# Reading an antibody interface with Bacillus subtilis YqzH

The most distinctive residue of this site is a tyrosine in a helix near the target's N-terminus, where loops from both chains of the starting antibody Fv meet. The target is YqzH, an uncharacterized protein from Bacillus subtilis. Every structure and change in binding here is computed, not measured.

Target sequence: MEKFVEKMLGQALRQYGRNVAIDPLSPYEKQSLKAALQERRNEEPDEDLHAHIEDIIYDYVTNQGLFS

Starting Fv: VH: QVQLVESGGGVVRPGRSLRLSCAASGFTLGDYLMNWVRQAPGKGLEWVAYITQKLNFYYYRDSVKGRFTISRDDSKNTLYLQMNSLRTEDTAVYYCARSDKTTTPSGQRFIYIAVWGLGTTVTVSS VL: DIVMTQSPLSLSVTPGEPASISCRSSQSLVKRSGYSSLDWYLQKPGHSPQLLIYLVSKRHSGVPDRFSGSGSGTEYTLKISRVEAEDVGVYYCMQNYRPSWTFGQGTKLEIK

Predicted complex (target, then binder):
Amino acid sequence: MEKFVEKMLGQALRQYGRNVAIDPLSPYEKQSLKAALQERRNEEPDEDLHAHIEDIIYDYVTNQGLFS
Amino acid sequence: QVQLVESGGGVVRPGRSLRLSCAASGFTLGDYLMNWVRQAPGKGLEWVAYITQKLNFYYYRDSVKGRFTISRDDSKNTLYLQMNSLRTEDTAVYYCARSDKTTTPSGQRFIYIAVWGLGTTVTVSS
Amino acid sequence: DIVMTQSPLSLSVTPGEPASISCRSSQSLVKRSGYSSLDWYLQKPGHSPQLLIYLVSKRHSGVPDRFSGSGSGTEYTLKISRVEAEDVGVYYCMQNYRPSWTFGQGTKLEIK
């Protein structure tokens, strides 16, 4: 996974009280978030990367969308 | 029977603290996204914070960030709101509320606030 | 934050007549799935709020079919086909499209 994308995911998660420096993303979380991000980038390639990350993290933490 | 009962409200001066409790019965509180929603006298509803099921993610409205802490104790099936540095504008009835989840035919999950508590009153006045 | 604006703020309705309440959002509430994150609540006098409608048009359990919701984008409507005495109270729309969840300012419904 791209180091910049991982950093952006961690920053977005911090808004919800998750500090990935202390509580790193699990392999399952990385796989799920990476897949969700790629799908959104494929569907809306012109959309800002930061906006995609905010959307997937909001859906992830609130158990919305297609996350399992 | 699903029920939410708030307690811990009271009258305090600005700068003081209160802790609200919400006792849940009829369901396991840790399985749901839980909310605090408040209503100032004669005013509308205002969302305050939520805490998510099992992973303990949380989010706060800007006006309470750094002052309020949402938490839960699964062994007591109880939701909490620790309110520090209280201000007169925090005066309200505080509701505990449970969000439920629905899945659409396309497999998309959405949440909505479905169950509301009775409310507990917080008055902050000099 | 997404601002939710209701109109009218107050209604006085003869029993048996229809009522319509509108809710406007400062930005679209439509998710990529095509669903909108817009819900409606009723707070009866002296009571806690109760859910009426979620996802624009889905009636919560026990809500009579005289209540209906519609809309998309930034414009949403709650309709009551024939108002009854038990419908008195304040109606709120609410969005959870983005993290800071917001309600409309409320619409008070009274009986003439």

Numbering runs sequentially along each chain and follows no antibody scheme. That tyrosine is target Tyr16, held mainly by CDR-H2. CDR-H3 follows target Thr62 to Phe67, while the light chain meets target Tyr58 and Asp59. Each variant is built on and compared with the reference, meaning the best design so far.

## 1. Heavy-chain p.Gln108Ser and light-chain p.Ser33Lys

With these two swaps, the binder is predicted to bind the target as before. In CDR-H3, the short serine gives up most of glutamine's contact with target Gly65 and Leu66, while the new CDR-L1 lysine reaches target Phe67. The two effects may cancel, or both may be small. The starting design remains the reference.

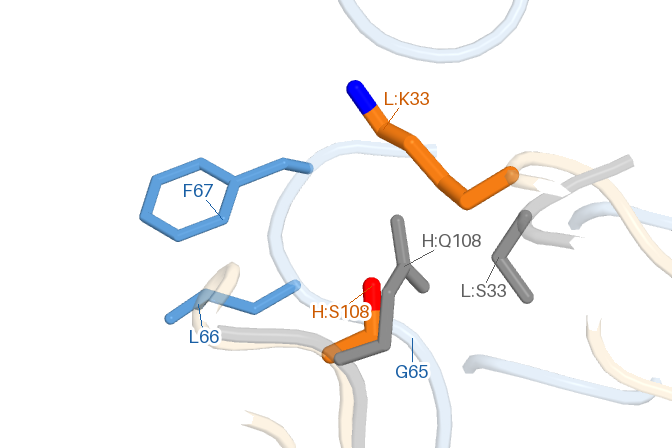
Heavy-chain p.Gln108Ser and light-chain p.Ser33Lys, with old side chains gray, new ones orange, and target Gly65, Leu66 and Phe67 blue. Dashes in these pictures mark polar contacts in a single prediction; only those that persist from model to model count as bonds in the text.

## 2. Heavy-chain p.Lys101His

In this variant, predicted recognition of the target is essentially unchanged. The CDR-H3 lysine only grazes target Asn63, whereas histidine rests against it and hydrogen-bonds to the backbone of target Thr62 and Asn63. However, heavy-chain Arg109 trades its bonds to the backbone of target Asn63 and Gly65 for one to Gln64, suggesting a network rearranged without net benefit. The swap is dropped.

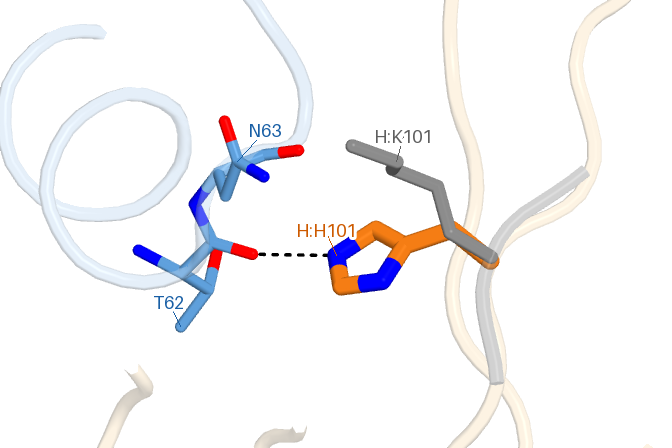
Heavy-chain p.Lys101His beside target Thr62 and Asn63.

## 3. Heavy-chain p.Phe57Tyr, p.Lys101Gly and p.Arg109Tyr; light-chain p.Trp101Tyr

The way I see it, this set is a non-event for predicted binding. Heavy-chain Tyr57 gains a hydrogen bond to target Arg18 but loses target Leu13 and Tyr60. Heavy-chain Tyr109 replaces arginine's hydrogen bonds with packing against target Thr62 and Asn63, and heavy-chain Gly101 makes no lasting contact. Light-chain Tyr101 preserves the bond to target Tyr58. The whole pose shifts, making individual effects hard to separate, and nothing is kept.

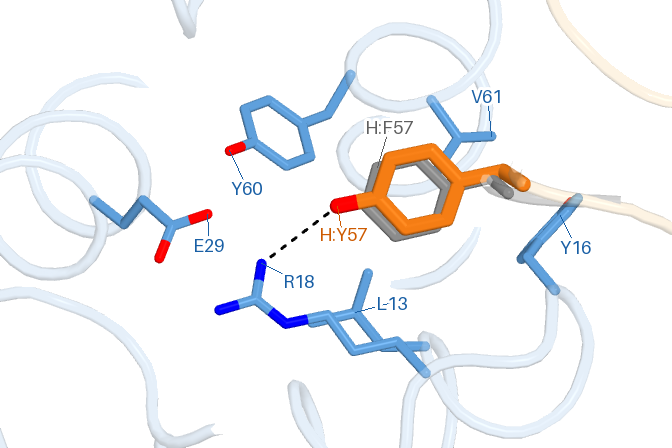
Heavy-chain p.Phe57Tyr with target Leu13, Tyr16, Arg18, Tyr60 and Val61.

## 4. Heavy-chain p.Leu55Arg

Carrying this swap, the binder is now predicted to bind the target more readily. Leucine at this CDR-H2 position only brushes target Tyr60. Arginine, longer and positively charged, forms a salt bridge with target Asp23. It also approaches the like charge of target Arg18, but the attraction appears to outweigh that cost. This variant becomes the reference.

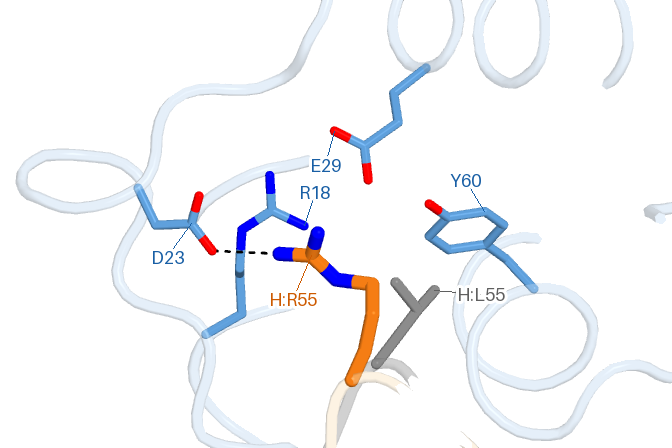
Heavy-chain p.Leu55Arg with target Arg18, Asp23, Glu29 and Tyr60.

## 5. Heavy-chain p.Ile111Thr

In this variant, modelled recognition of the target is far poorer. The CDR-H3 isoleucine lies against target Thr62 and Gln64. Threonine, smaller and more polar, keeps the Gln64 contact and the hydrogen bond from its own backbone, but no longer reaches Thr62. Nearby, heavy-chain Arg109 loses its bond to the backbone of target Asn63 and gains one to Ser68. Lost nonpolar packing may contribute, though these modest changes hardly explain so large a drop. The reference stands.

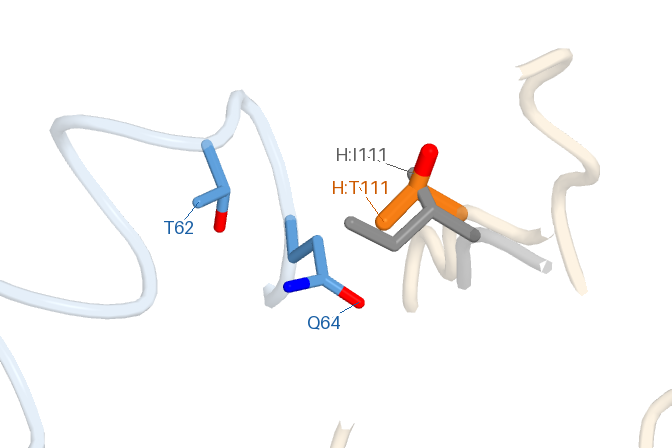
Heavy-chain p.Ile111Thr beside target Thr62 and Gln64.

## 6. Heavy-chain p.Phe57Tyr, p.Gln108Ser and p.Ile111Thr; light-chain p.Ser37Ala

I read this combination as a loss for predicted binding. Heavy-chain Tyr57 keeps phenylalanine's contacts and adds a hydrogen bond to target Arg18. Against that, heavy-chain Ser108 has only a faint contact with target Leu66, and heavy-chain Thr111 again misses target Thr62. Light-chain position 37 has no stable target contact before or after. No single swap can be blamed from this comparison, and none is retained.

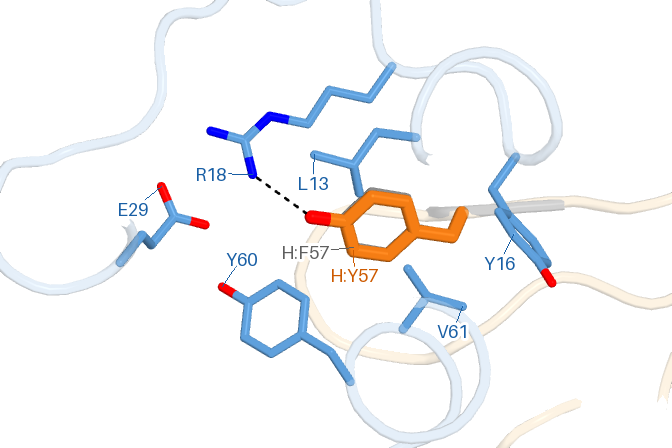
Heavy-chain p.Phe57Tyr among target Leu13, Tyr16, Arg18 and Val61.

## 7. Heavy-chain p.Phe57Tyr and p.Ile111Thr

With just this pair, the binder is expected to bind about as readily as the reference, which stays in place. Since heavy-chain p.Ile111Thr alone brings a large predicted loss, the tyrosine evidently compensates. Its ring still sits against target Leu13, Tyr16, Arg18 and Val61, and its added hydrogen bond to Arg18 is a plausible reason. The comparison also suggests that one or both of the extra swaps in variant 6 carry a cost there.

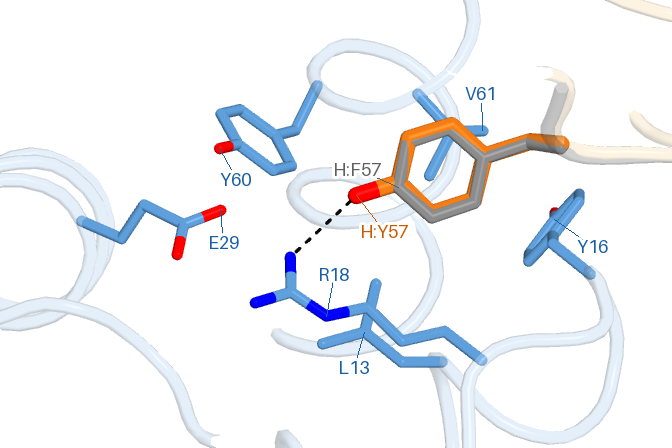
Heavy-chain p.Phe57Tyr near target Leu13, Tyr16, Arg18 and Val61.

## 8. Heavy-chain p.Gln108Phe

In this variant, computed recognition of the target is intact but no better. Glutamine contacts target Leu66, and the phenyl ring covers target Gly65 as well. A hydrophobic ring is a reasonable partner for leucine, but extra contact with this loop seems to be worth little. The swap is left behind.

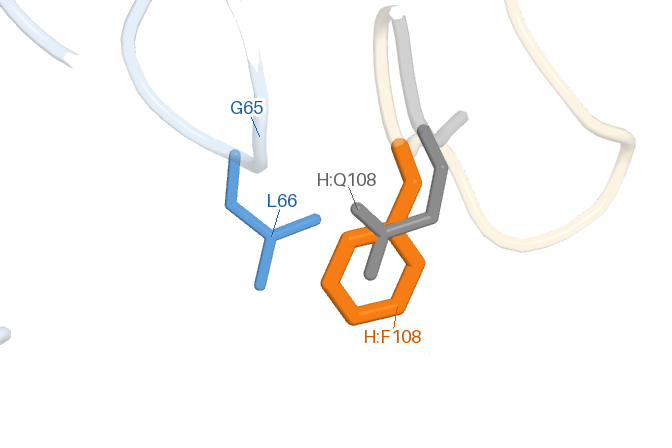
Heavy-chain p.Gln108Phe beside target Gly65 and Leu66.

## 9. Heavy-chain p.Gln108Ser; light-chain p.Ser33Lys, p.Ser37Ala and p.Val56Ala

To my eye, these swaps are a loss for modelled binding. Heavy-chain Ser108 again only skims target Gly65 and Leu66, and none of the altered light-chain positions holds a target contact. Elsewhere, heavy-chain Tyr59 loses target Gln15, and heavy-chain Arg109 loses a hydrogen bond to target Asn63.

Because the first two swaps are tolerated together in variant 1, I suspect the alanines, which may weaken support for the loops. Light-chain p.Ser37Ala also appears in variant 6, but is never tested alone. The reference is unchanged.

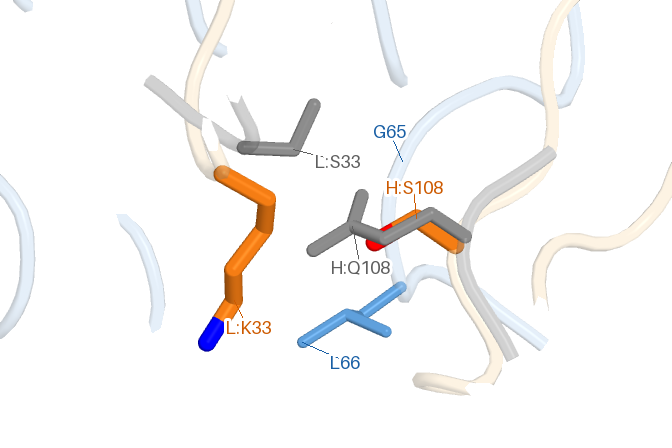
Heavy-chain p.Gln108Ser and light-chain p.Ser33Lys with target Gly65 and Leu66.

## 10. Heavy-chain p.Gly107His

Given this swap, the binder is predicted to engage the target as before. Like glycine, histidine sits at the fringe of target Gly65 and Leu66, so the added side chain finds no real partner. Heavy-chain Arg109 loses its hydrogen bonds to target Asn63 without an evident penalty, hinting that they are dispensable. Glycine stays.

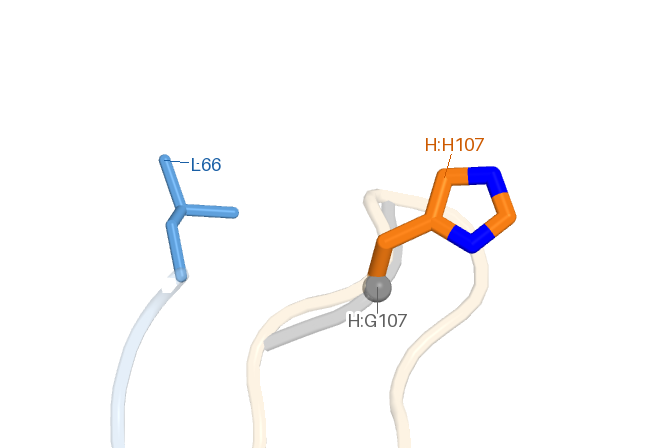
Heavy-chain p.Gly107His near target Leu66.

## 11. Heavy-chain p.Leu29Ile, p.Asp31Asn, p.Phe57Tyr and p.Ile111Thr

In this variant, predicted recognition of the target is slightly better. Heavy-chain Tyr57 and Thr111 repeat the trade of variant 7, gaining a hydrogen bond to target Arg18 and losing contact with target Thr62. The difference is the CDR-H1 pair, and neither has a lasting target contact, so direct contacts do not explain the gain. Removing a negative charge might help against an acidic target, but that is a guess. All four swaps enter the new reference.

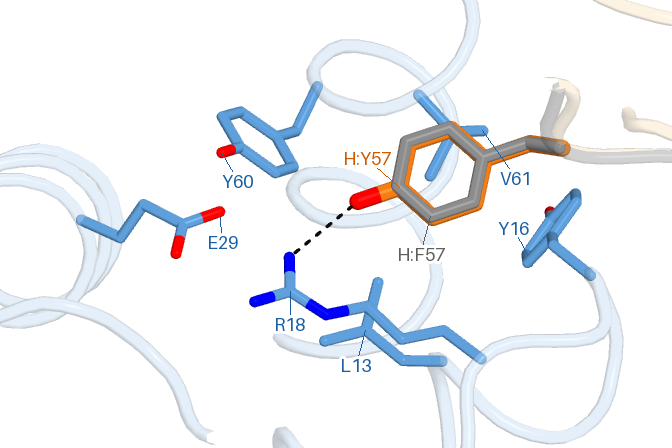
Heavy-chain p.Phe57Tyr alongside target Leu13, Tyr16, Arg18 and Val61.

## 12. Heavy-chain p.Arg55His, p.Tyr58Asn and p.Phe110His; light-chain p.Arg32Thr

The way I see it, this set is a large loss for predicted binding. Heavy-chain His55 lacks the salt bridge to target Asp23. Light-chain Thr32 gives up arginine's salt bridges to target Glu39 and Glu43, although it hydrogen-bonds to target Arg40 and Glu44. Heavy-chain Asn58 keeps the backbone bond to target Tyr16 but loses the ring's packing against Tyr16 and Gly17. Heavy-chain position 110 remains marginal to target Gln64.

Losing charge pairs and aromatic packing together probably explains the drop, though I cannot apportion it. The set is discarded.

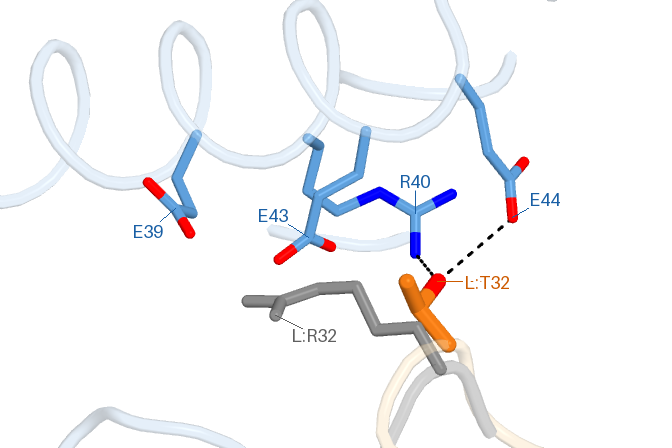
Light-chain p.Arg32Thr with target Glu39, Arg40, Glu43 and Glu44.

## 13. Heavy-chain p.Gln108Ser and light-chain p.Arg98Lys

With these swaps, the binder is now predicted to bind slightly more readily. In CDR-L3, arginine only grazes target Asp55 and Tyr58, whereas lysine forms a salt bridge with Asp55. The charge is the same, so lysine's geometry may simply fit better. Heavy-chain Ser108 eases away from target Leu66, while heavy-chain Arg109 regains its hydrogen bonds to target Asn63. The salt bridge is my preferred explanation, but neither swap is isolated. Both join the reference.

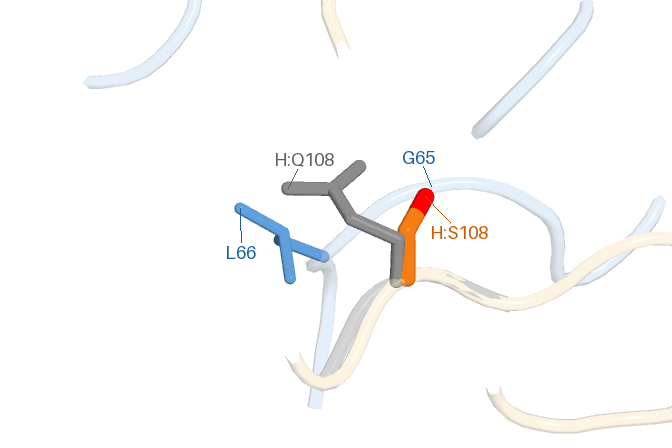
Heavy-chain p.Gln108Ser beside target Gly65 and Leu66.

## 14. Heavy-chain p.Asn31Asp and p.Lys101Thr; light-chain p.Lys58Glu and p.Asn96Asp

In this variant, modelled recognition of the target is poorer, and the contacts offer little explanation. Light-chain Asp96 keeps its backbone bond to target Tyr58, heavy-chain Thr101 remains peripheral to target Asn63, and the other two positions make no stable contact. Heavy-chain Tyr59 loses target Gln15, while heavy-chain Arg55 gains a salt bridge to target Glu29. Every swap makes the binder more negative, so a poorer electrostatic match to this acidic target is plausible. None is kept.

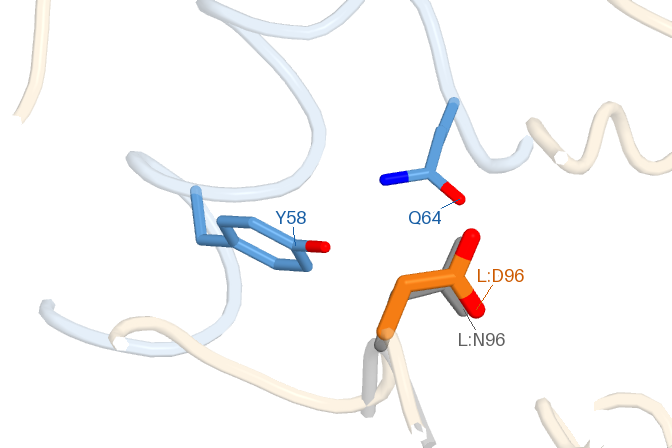
Light-chain p.Asn96Asp with target Tyr58 and Gln64.

## 15. Heavy-chain p.Tyr57Met and p.Tyr58His

I would call this pair a non-event for computed binding. Heavy-chain Met57 still lies against target Tyr16, Arg18 and Val61, but loses target Leu13 and the hydrogen bond to Arg18. Heavy-chain His58 preserves both the backbone bond and the packing at target Tyr16 and Gly17, so a smaller ring seems sufficient. New contacts from heavy-chain Thr52 to target Val61 and heavy-chain Lys54 to target Tyr60 may offset the losses. The reference holds.

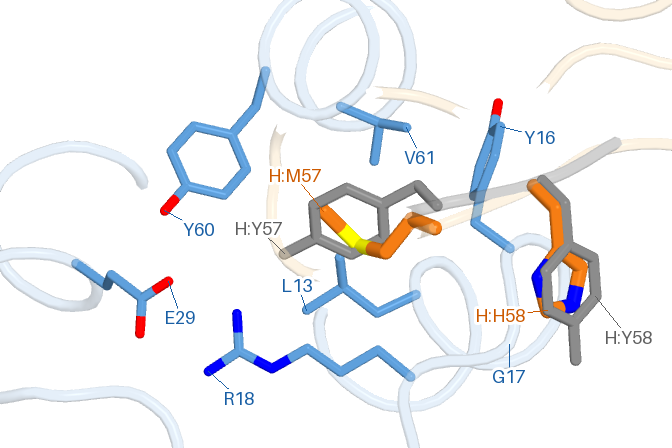
Heavy-chain p.Tyr57Met and p.Tyr58His with target Leu13, Tyr16, Gly17, Arg18, Tyr60 and Val61.

## The resulting design and what YqzH wants

The overall best is variant 13, whose predicted binding is far better than the starting design's and whose interface is modelled with confidence. It carries heavy-chain p.Leu29Ile, p.Asp31Asn, p.Leu55Arg, p.Phe57Tyr, p.Gln108Ser and p.Ile111Thr, plus light-chain p.Arg98Lys.

Final Fv: VH: QVQLVESGGGVVRPGRSLRLSCAASGFTIGNYLMNWVRQAPGKGLEWVAYITQKRNYYYYRDSVKGRFTISRDDSKNTLYLQMNSLRTEDTAVYYCARSDKTTTPSGSRFTYIAVWGLGTTVTVSS VL: DIVMTQSPLSLSVTPGEPASISCRSSQSLVKRSGYSSLDWYLQKPGHSPQLLIYLVSKRHSGVPDRFSGSGSGTEYTLKISRVEAEDVGVYYCMQNYKPSWTFGQGTKLEIK

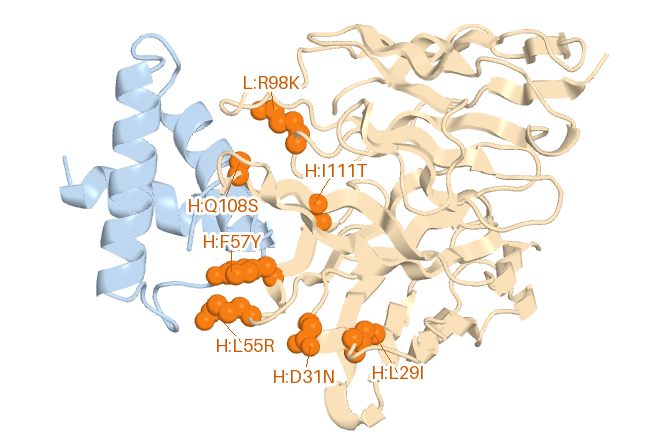
The whole final complex, with the target pale blue, the binder pale orange, and side chains that differ from the start as orange spheres.

The predictions favor positive side chains that reach the target's carboxylates. Heavy-chain Arg55 opposite target Asp23 is the clearest case, because that swap is tested alone. Light-chain Lys31, Arg32 and Lys98 continue the pattern, pairing respectively with target Asp59, the Glu39 and Glu43 patch, and Asp55.

Around target Tyr16, the models favor bulky side chains at heavy-chain positions 57 to 59. Tyrosine serves at all three, and methionine at heavy-chain 57 with histidine at 58 is tolerated. Light-chain Pro99 lies against target Tyr16 and Tyr58, while light-chain Asn96 and Trp101 hydrogen-bond to the latter.

Along the target's C-terminal loop, heavy-chain Arg109 supplies hydrogen bonds, though their exact pattern seems negotiable, and heavy-chain positions 107 and 108 accept quite different side chains. At heavy-chain 111, the predictions favor isoleucine unless heavy-chain Tyr57 accompanies the threonine.

They argue against stripping salt bridges and aromatic packing together, and against making the binder more negative. More tentatively, they discourage trimming light-chain Ser37 and Val56 to alanine, even though neither holds a contact with the target.